# A nanobody against a Cohnella PABS domain: review of the interface

An arginine on one of the target's helices, met by two aspartates from the starting nanobody, was the most distinctive residue of this site. The target was a PABS domain-containing protein from Cohnella, and the site ran from that helix onto neighbouring strands and loops. None of these nanobodies was made or assayed, so every structure and outcome here is a computed prediction.

Target sequence: MDYGMMQPIAEVRSPHNDIAVYETTQLDGETGKFRCMRFADEDVQGAMDLKNRQRLVLGYQQALVRLLERRDPSFRSLFVIGHGIGSIAGHFRGKTVKVAEIDEMVVELSRRYFDYRDDNVAIGDGRRLLAEEPDRSLDYIVLDAFTSKGTPAHFTTEQFFRLAADKLRPGGALVMNVMGRPRDDRLTEAIGTTLRRAFADVRCYSLPAERNRDRRNMIFCASDAASDFGDAGADLAEVELAEGHVIRDGLAG

Starting nanobody: QVQLQESGGGSVQAGGSLRLSCVASGSILRILTMDWYRQAPGKQRELVAGIFSNGFTDYGDFVKGRFTISRDNAKNTVYLQMDSLKPEDTAVYYCAARARPSPYVDRTYWGHGTQVTVSS

Structure prediction before any mutation:
Amino acid sequence: MDYGMMQPIAEVRSPHNDIAVYETTQLDGETGKFRCMRFADEDVQGAMDLKNRQRLVLGYQQALVRLLERRDPSFRSLFVIGHGIGSIAGHFRGKTVKVAEIDEMVVELSRRYFDYRDDNVAIGDGRRLLAEEPDRSLDYIVLDAFTSKGTPAHFTTEQFFRLAADKLRPGGALVMNVMGRPRDDRLTEAIGTTLRRAFADVRCYSLPAERNRDRRNMIFCASDAASDFGDAGADLAEVELAEGHVIRDGLAG
Amino acid sequence: QVQLQESGGGSVQAGGSLRLSCVASGSILRILTMDWYRQAPGKQRELVAGIFSNGFTDYGDFVKGRFTISRDNAKNTVYLQMDSLKPEDTAVYYCAARARPSPYVDRTYWGHGTQVTVSS
């Protein structure tokens, strides 16, 4: 880490993450004025454009929101697992949005430094909190939980996906952001295969990457019936994943 | 309901000191951030100091080391020690707390404000 190129506004340690808030003039090839939240592993968790504070800055967030709106523009309810700076939940102000976030400091920082104002975030494990929702009550579940080790394992299992399916209304969908590759990625292939155990329609989209071997955002959309996204956008390519293994909860879990 | 009660405001000459206190009471599962804001006539409300649930603090740029925020979690109380006061610090000072009354809800609660007047 080169501390001379970054000047943090805040550096805090929580039981879950080492978190920095900093400003920069360069983000993902764009020149501008950005405030960012980053975990110690150098992944940007969220960014705010200081010249347009309501803008969705990260490309995968723009794509995810577009997919939700094109699939069902009149949806009413959304459960988000993983808060970041609150960009996804904040975009959907006016809908019934609940957020699950395990790291209380992430939420506190999102409010202080990233303008998050909604009163809808529960602190706790997203799988446990989702289980408390009424069955068949949600139009969308968005999984946007990410650690230095990728998507937490208990969110990738057949048992979790069946739980998510139980909480969705007919016609609802689980939408997942995963860091992976469209080919030769054992975990991504396993997630896709495992989703098909719980959902009749599973689509996978890849965002761009500089090199074929680079990890990039992959968005899964899983539902009981075929979805029509229309034109998914030039920044997304639908991919066919190879068959992988089925991921199951451990013996204790 | 969460209620905030401020105390410690008043008048002081420039260069003097004041200590503000704010006690949070009511039905509280957890207090997250506790903050002080101020608002002078004709100006927007601005952050003076905040203290996070883990003890991390931040301050408005104008503070320049003159004020210190602290909290006593056992008493649900936040303090603002204000030293080297200037006439420009004259304002109504508001306590704010982010607190959870229930598992899905965290809300900002505001005190009624206490007047601080610094005369030259």

Numbering is sequential along each chain rather than by an antibody scheme. Each round changed the best design so far, called the reference, and was compared with it.

## CDR2 along the helix

Round 1 introduced D58F, and binding was predicted to weaken sharply. The binder's Asp58, in CDR2, had formed a salt bridge with that arginine, target Arg112, and a hydrogen bond with target Tyr113. Phenylalanine can supply neither, and the variant could not be placed on the target with confidence. This suggested that the position needed a polar, probably acidic, side chain. The starting design remained the reference.

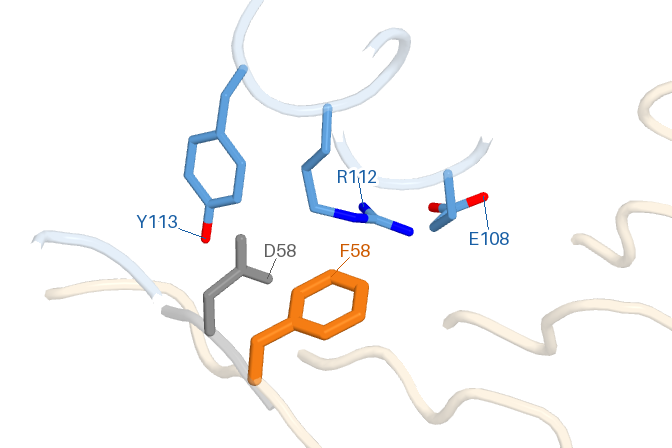
D58F beside target Glu108, Arg112 and Tyr113, with the old side chain in gray, the new one in orange and target residues in blue. Each close-up shows one of several predicted models, with close polar atoms joined by dashes; some don't hold up in repeat predictions, and the text doesn't count them.

According to the prediction, N54S in round 2 made the binder much better at holding the target. Asn54 in CDR2 had rested against target Met105, whereas the smaller serine only grazed target Val12 and Arg13. Around target Glu108, the binder's Thr33 and Ser53 lost hydrogen bonds while its Arg98 gained a salt bridge. A smaller residue may have let the loop settle differently, but the contacts did not explain so large a gain. This variant became the reference.

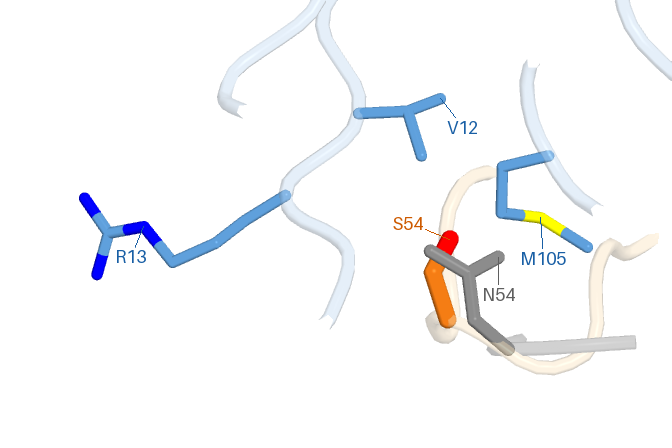
N54S with target Val12, Arg13 and Met105.

## CDR1 and the tip of CDR3

Round 3 combined L32N+P103L+Y104W, which was predicted to make the binder more potent. In CDR1, Leu32 had lain against target Glu104 and Glu108, and asparagine now hydrogen-bonded to both, a natural match for carboxylates. In CDR3, Pro103 had lacked any steady contact, while leucine reached target Ala122 and Leu129. Tyr104 had only skimmed the surface in the reference, but the larger tryptophan packed against target Phe79, Lys98, Val99, Asn120, Val121 and Ala122. The binder's Ser53 also recovered its hydrogen bonds to Glu108, as Arg98 lost its salt bridge there.

Both polar pairing and added hydrophobic packing could have helped, and no single change could be credited. All three were carried forward.

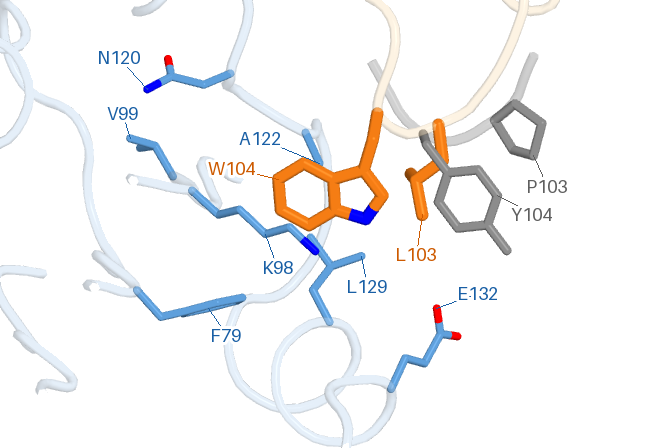
Y104W and P103L among target Phe79, Lys98, Val99, Asn120, Ala122 and Leu129.

## CDR3 around target Arg111 and Asp119

The R98D variant of round 4 looked, in the model, like a worse binder than the reference. Arg98 in CDR3 had formed a salt bridge with target Asp119, but also lay close to the like charge of target Arg111. Aspartate gave up the first interaction and turned the second into a salt bridge. However, the binder's Asp106 already paired with Arg111, so a second acid may have crowded negative charge near Asp119. The binder's Asn32 also lost its hydrogen bonds to the helix. The change was not kept.

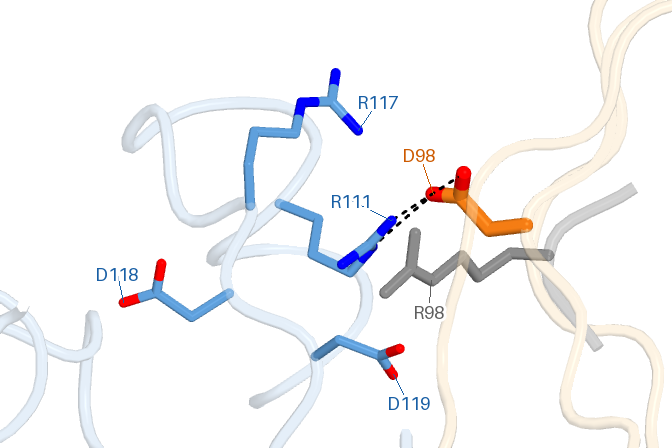
R98D near target Arg111, Arg117, Asp118 and Asp119.

For the complex, round 5's R98D+V105G+D106T was predicted to be about neutral in affinity. Asp98 again paired with target Arg111, while Thr106 traded the old salt bridge for packing and a backbone hydrogen bond to that arginine. The binder's Val105 had made no steady contact, but glycine formed a backbone hydrogen bond with target Val121, to which the binder's Arg100 lost its own. The binder's Arg107 picked up a salt bridge with target Asp119. Gains and losses apparently balanced, and the reference stayed.

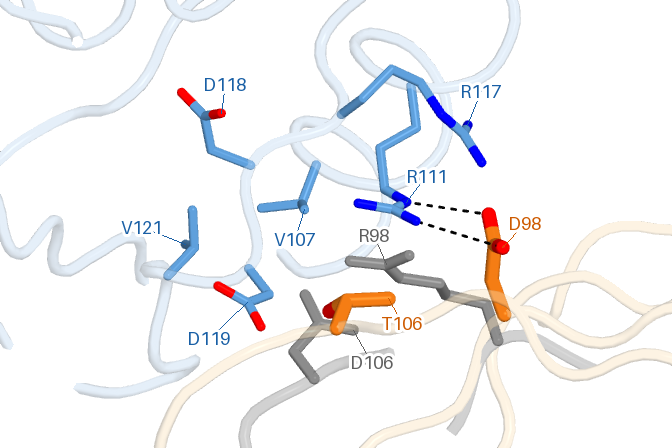
D106T and R98D with target Val107, Arg111, Asp119 and Val121.

When S54N+R98D+V105G was introduced in round 6, predicted binding weakened greatly. Asn54 packed against target Met105, as Ser54 did in this reference. Asp98 and Gly105 made the same contacts as in round 5, but with Asp106 still present. The binder's Asn32 and Ser53 lost hydrogen bonds to the helix glutamates. Undoing the round 2 change and doubling the acids near target Arg111 were both plausible costs, and the variant was dropped.

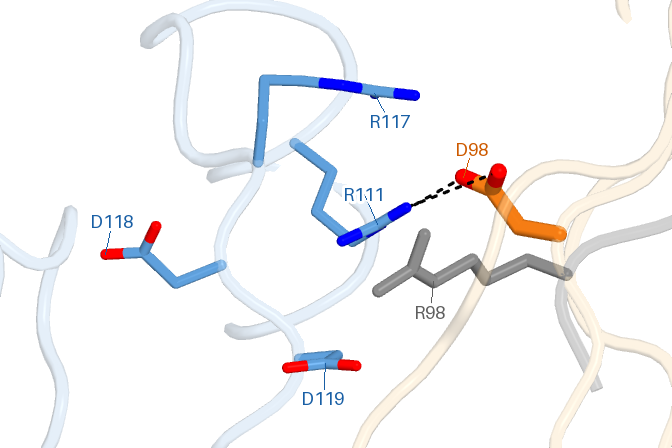
R98D with target Arg111, Arg117, Asp118 and Asp119.

According to the prediction for round 7, S54N+V105G+D106T made the binder far worse at holding the target. No reliable complex emerged, so new contacts could not be read. The binder had regained the larger residue beside target Met105 and had no acid at either 98 or 106 to meet target Arg111. Either might have mattered, as might the glycine. The reference was unchanged.

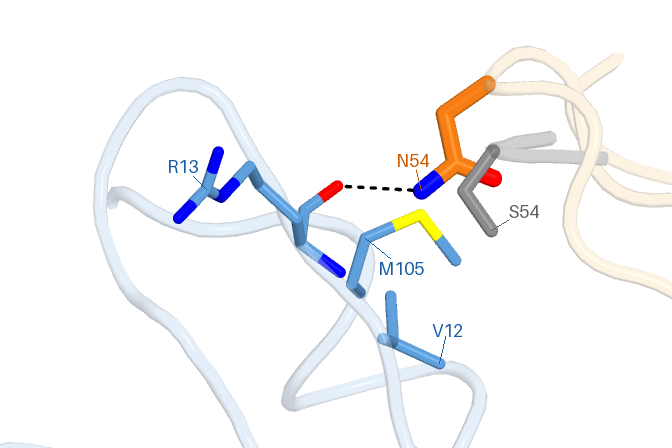
S54N beside target Val12, Arg13 and Met105.

## Partners of the two helix arginines

Round 8's D35S+D58E+D106N was expected to render the binder far less potent. Asp35 in CDR1 and Asp58 had both formed salt bridges with target Arg112, and Asp106 had formed one with target Arg111. The variant neutralized two of these acids and lengthened the third, and its binding mode was uncertain. Lost charge pairing was a likely cause, but glutamate at 58 could not be judged separately. None of the changes was kept.

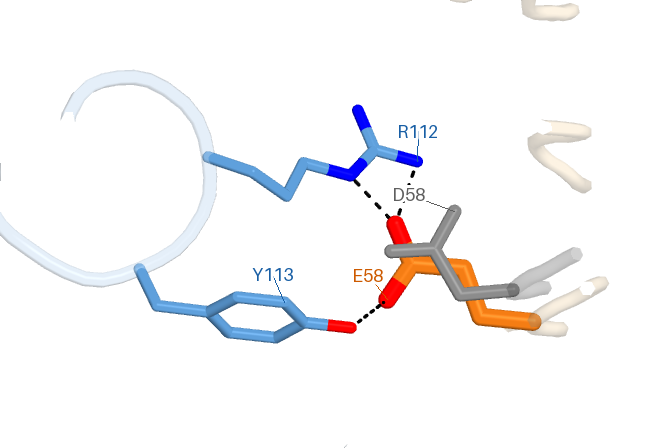
D58E next to target Arg112 and Tyr113.

## The C-terminal side of CDR3

In round 9, the V105G variant looked like a much worse binder in the prediction. Neither valine nor glycine touched the target steadily here, and the only contact lost was a hydrogen bond from the binder's Asn32 to target Glu108. That hardly accounted for the drop. Glycine may have loosened CDR3, although round 5 showed that it could be tolerated alongside other changes. It also offered another explanation for rounds 6 and 7. Val105 stayed.

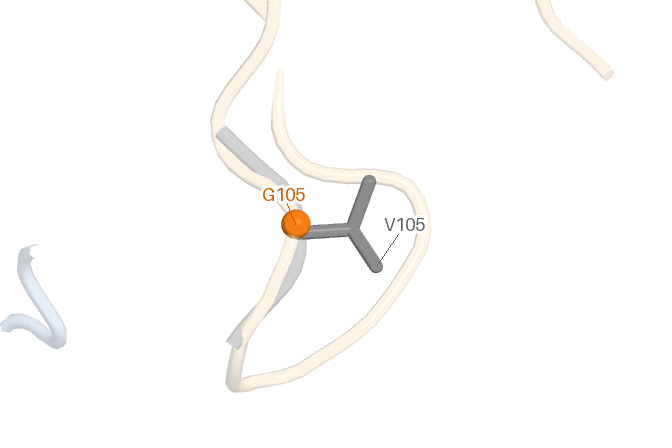
V105G, with no target residue close enough to be drawn.

For the modelled complex, D106T alone in round 10 was a strongly affinity-reducing change. Threonine still packed against target Arg111 but could not replace the salt bridge, and the binder's Asn32 lost its hydrogen bonds to both helix glutamates. With the binder's Arg98 still nearby, two positive charges presumably faced each other with no acid to offset them. The reference kept Asp106.

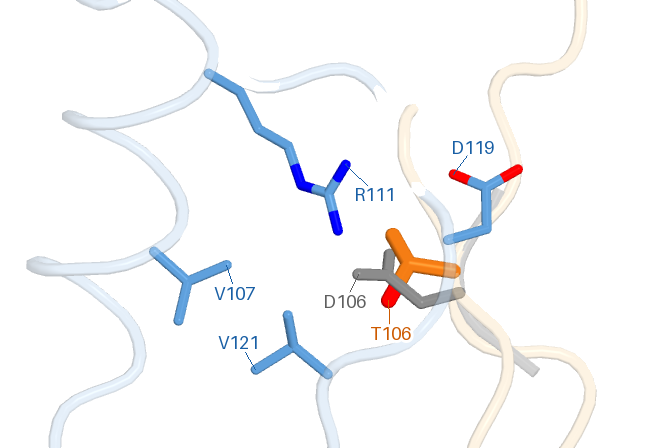
D106T with target Val107, Arg111, Asp119 and Val121.

With R98D+P101V+D106T introduced in round 11, binding was predicted to improve. Asp98 took over the salt bridge to target Arg111, which Thr106 now only brushed. Position 101 made no steady contact as either proline or valine. The binder's Trp104 gained a backbone hydrogen bond with target Asn120, and its Val105 and Arg107 packed against target Asp119.

R98D and D106T had each scored a predicted loss alone, so their pairing here and in round 5 suggested that one acid near Arg111 suited the site better than two or none. The pair was never tried by itself, which left the share of P101V unknown. This variant became the reference.

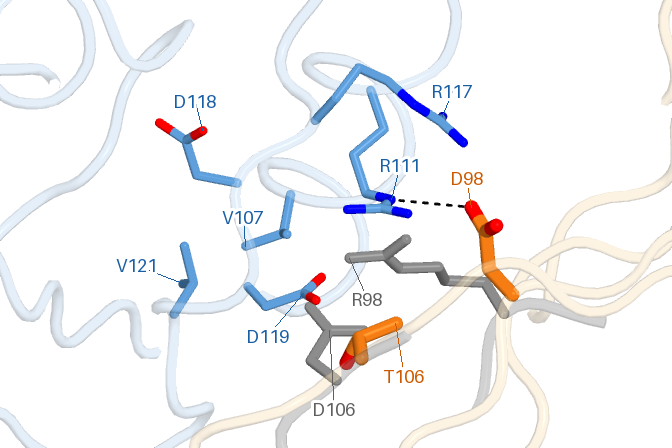
R98D and D106T around target Arg111, Arg117, Asp118 and Asp119.

## The aromatic contacts

According to the prediction, G50W+F52T+S53H in round 12 left the binder much worse at holding the target. In CDR2, Phe52 had covered target Met105, Glu108, Leu109, Arg112 and Tyr113. Ser53 had hydrogen-bonded to Glu108, and Gly50 had just touched Arg112. The variant had no dependable docked structure. Threonine probably could not cover the ring's footprint, and the bulkier tryptophan and histidine may not have fitted, but these effects were not separated. The reference stayed.

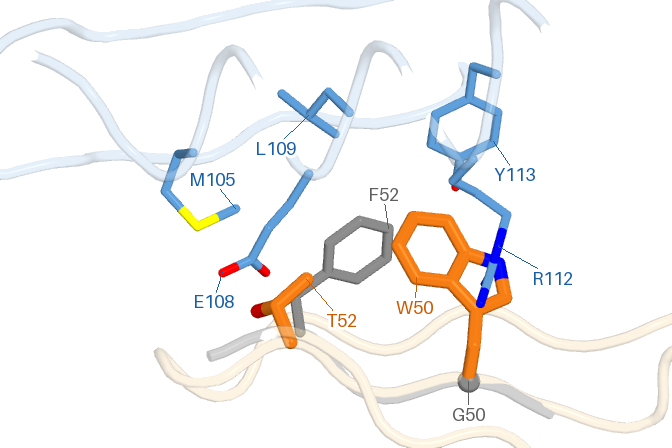
F52T and G50W, laid onto the earlier design's pose, with target Met105, Glu108, Leu109, Arg112 and Tyr113.

Round 13 tried L103P+W104Y+T106D, which was expected to make the binder far less potent than the reference. Again no complex was predicted with confidence. The changes removed the leucine that had packed on target Ala122 and Leu129, shrank the ring lying against target Phe79 and Val99, and restored a second acid alongside the binder's Asp98. The result agreed with rounds 3 and 4 without singling out a cause, and the variant was set aside.

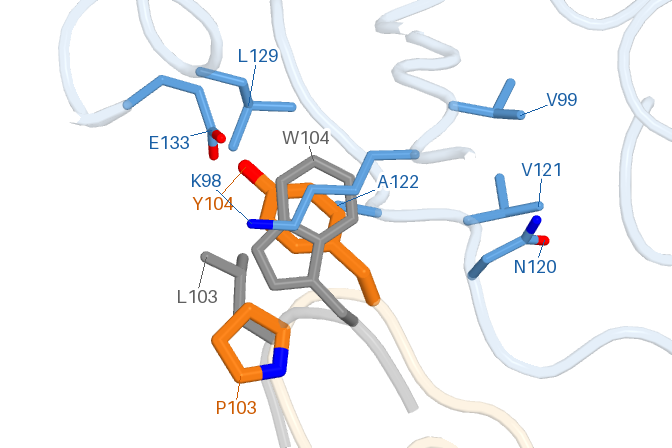
W104Y and L103P, laid onto the earlier design's pose, with target Lys98, Val99, Val121, Ala122 and Leu129.

The D35L+F56T+R100Y variant of round 14 looked like a worse binder than the reference when modelled. Leu35 scarcely reached target Arg112, where aspartate had formed a salt bridge. In CDR2, Thr56 kept Phe56's contact with target Val12 but lost Ala10. In CDR3, Tyr100 preserved the arginine's hydrogen bond to the backbone of target Val121 and its packing on Ile123. The binder's Asn32 lost its hydrogen bonds to the helix, while Thr33 gained bonds to target Glu108. The lost salt bridge and smaller hydrophobic contact seemed the likelier costs, though neither was isolated. These changes were not kept.

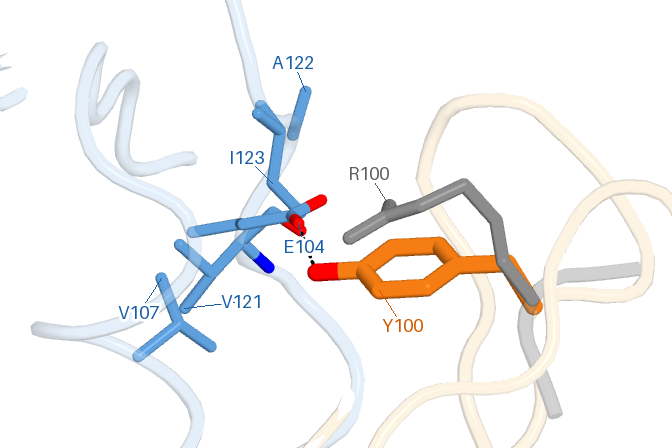
R100Y with target Glu104, Val107, Val121, Ala122 and Ile123.

## What the target wants from a binder

The best design came from round 11 and carried L32N+N54S+R98D+P101V+P103L+Y104W+D106T. It was predicted to bind far better than the start, with a confidently modelled interface.

Final nanobody: QVQLQESGGGSVQAGGSLRLSCVASGSILRINTMDWYRQAPGKQRELVAGIFSSGFTDYGDFVKGRFTISRDNAKNTVYLQMDSLKPEDTAVYYCAADARVSLWVTRTYWGHGTQVTVSS

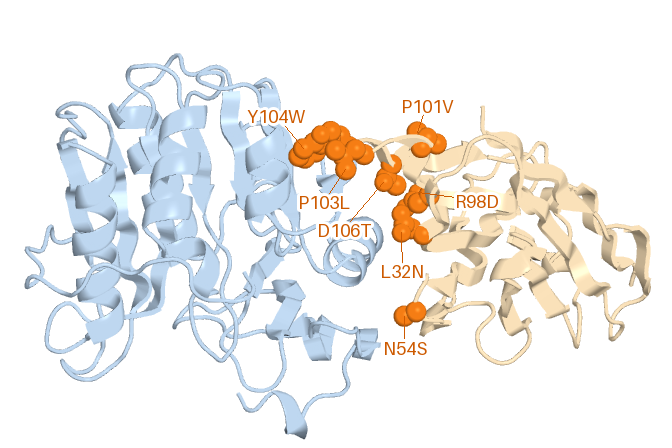
The whole final complex, with the target in pale blue, the binder in pale orange and side chains that differ from the start as orange spheres.

Along the helix, the predictions favored aspartates at binder positions 35 and 58 for target Arg112, with the clearest evidence at 58. They also favored serine over asparagine at 54. The best design met target Glu104 and Glu108 with Arg30, Asn32 and Ser53, and covered nonpolar surface with Phe52 and Phe56, though none of these was tested alone.

In CDR3, the predictions favored a single acid facing target Arg111, best supplied by Asp98 together with Thr106 and Val101. They preferred large hydrophobic side chains, Leu103 and Trp104, against the target's strands, again on evidence from combined changes. The binder's Arg100 bonded to the backbone of target Val121, and its Arg107 paired with target Asp119.

The predictions argued against phenylalanine at binder position 58, against acids at both 98 and 106 or at neither, and against glycine at 105 on its own.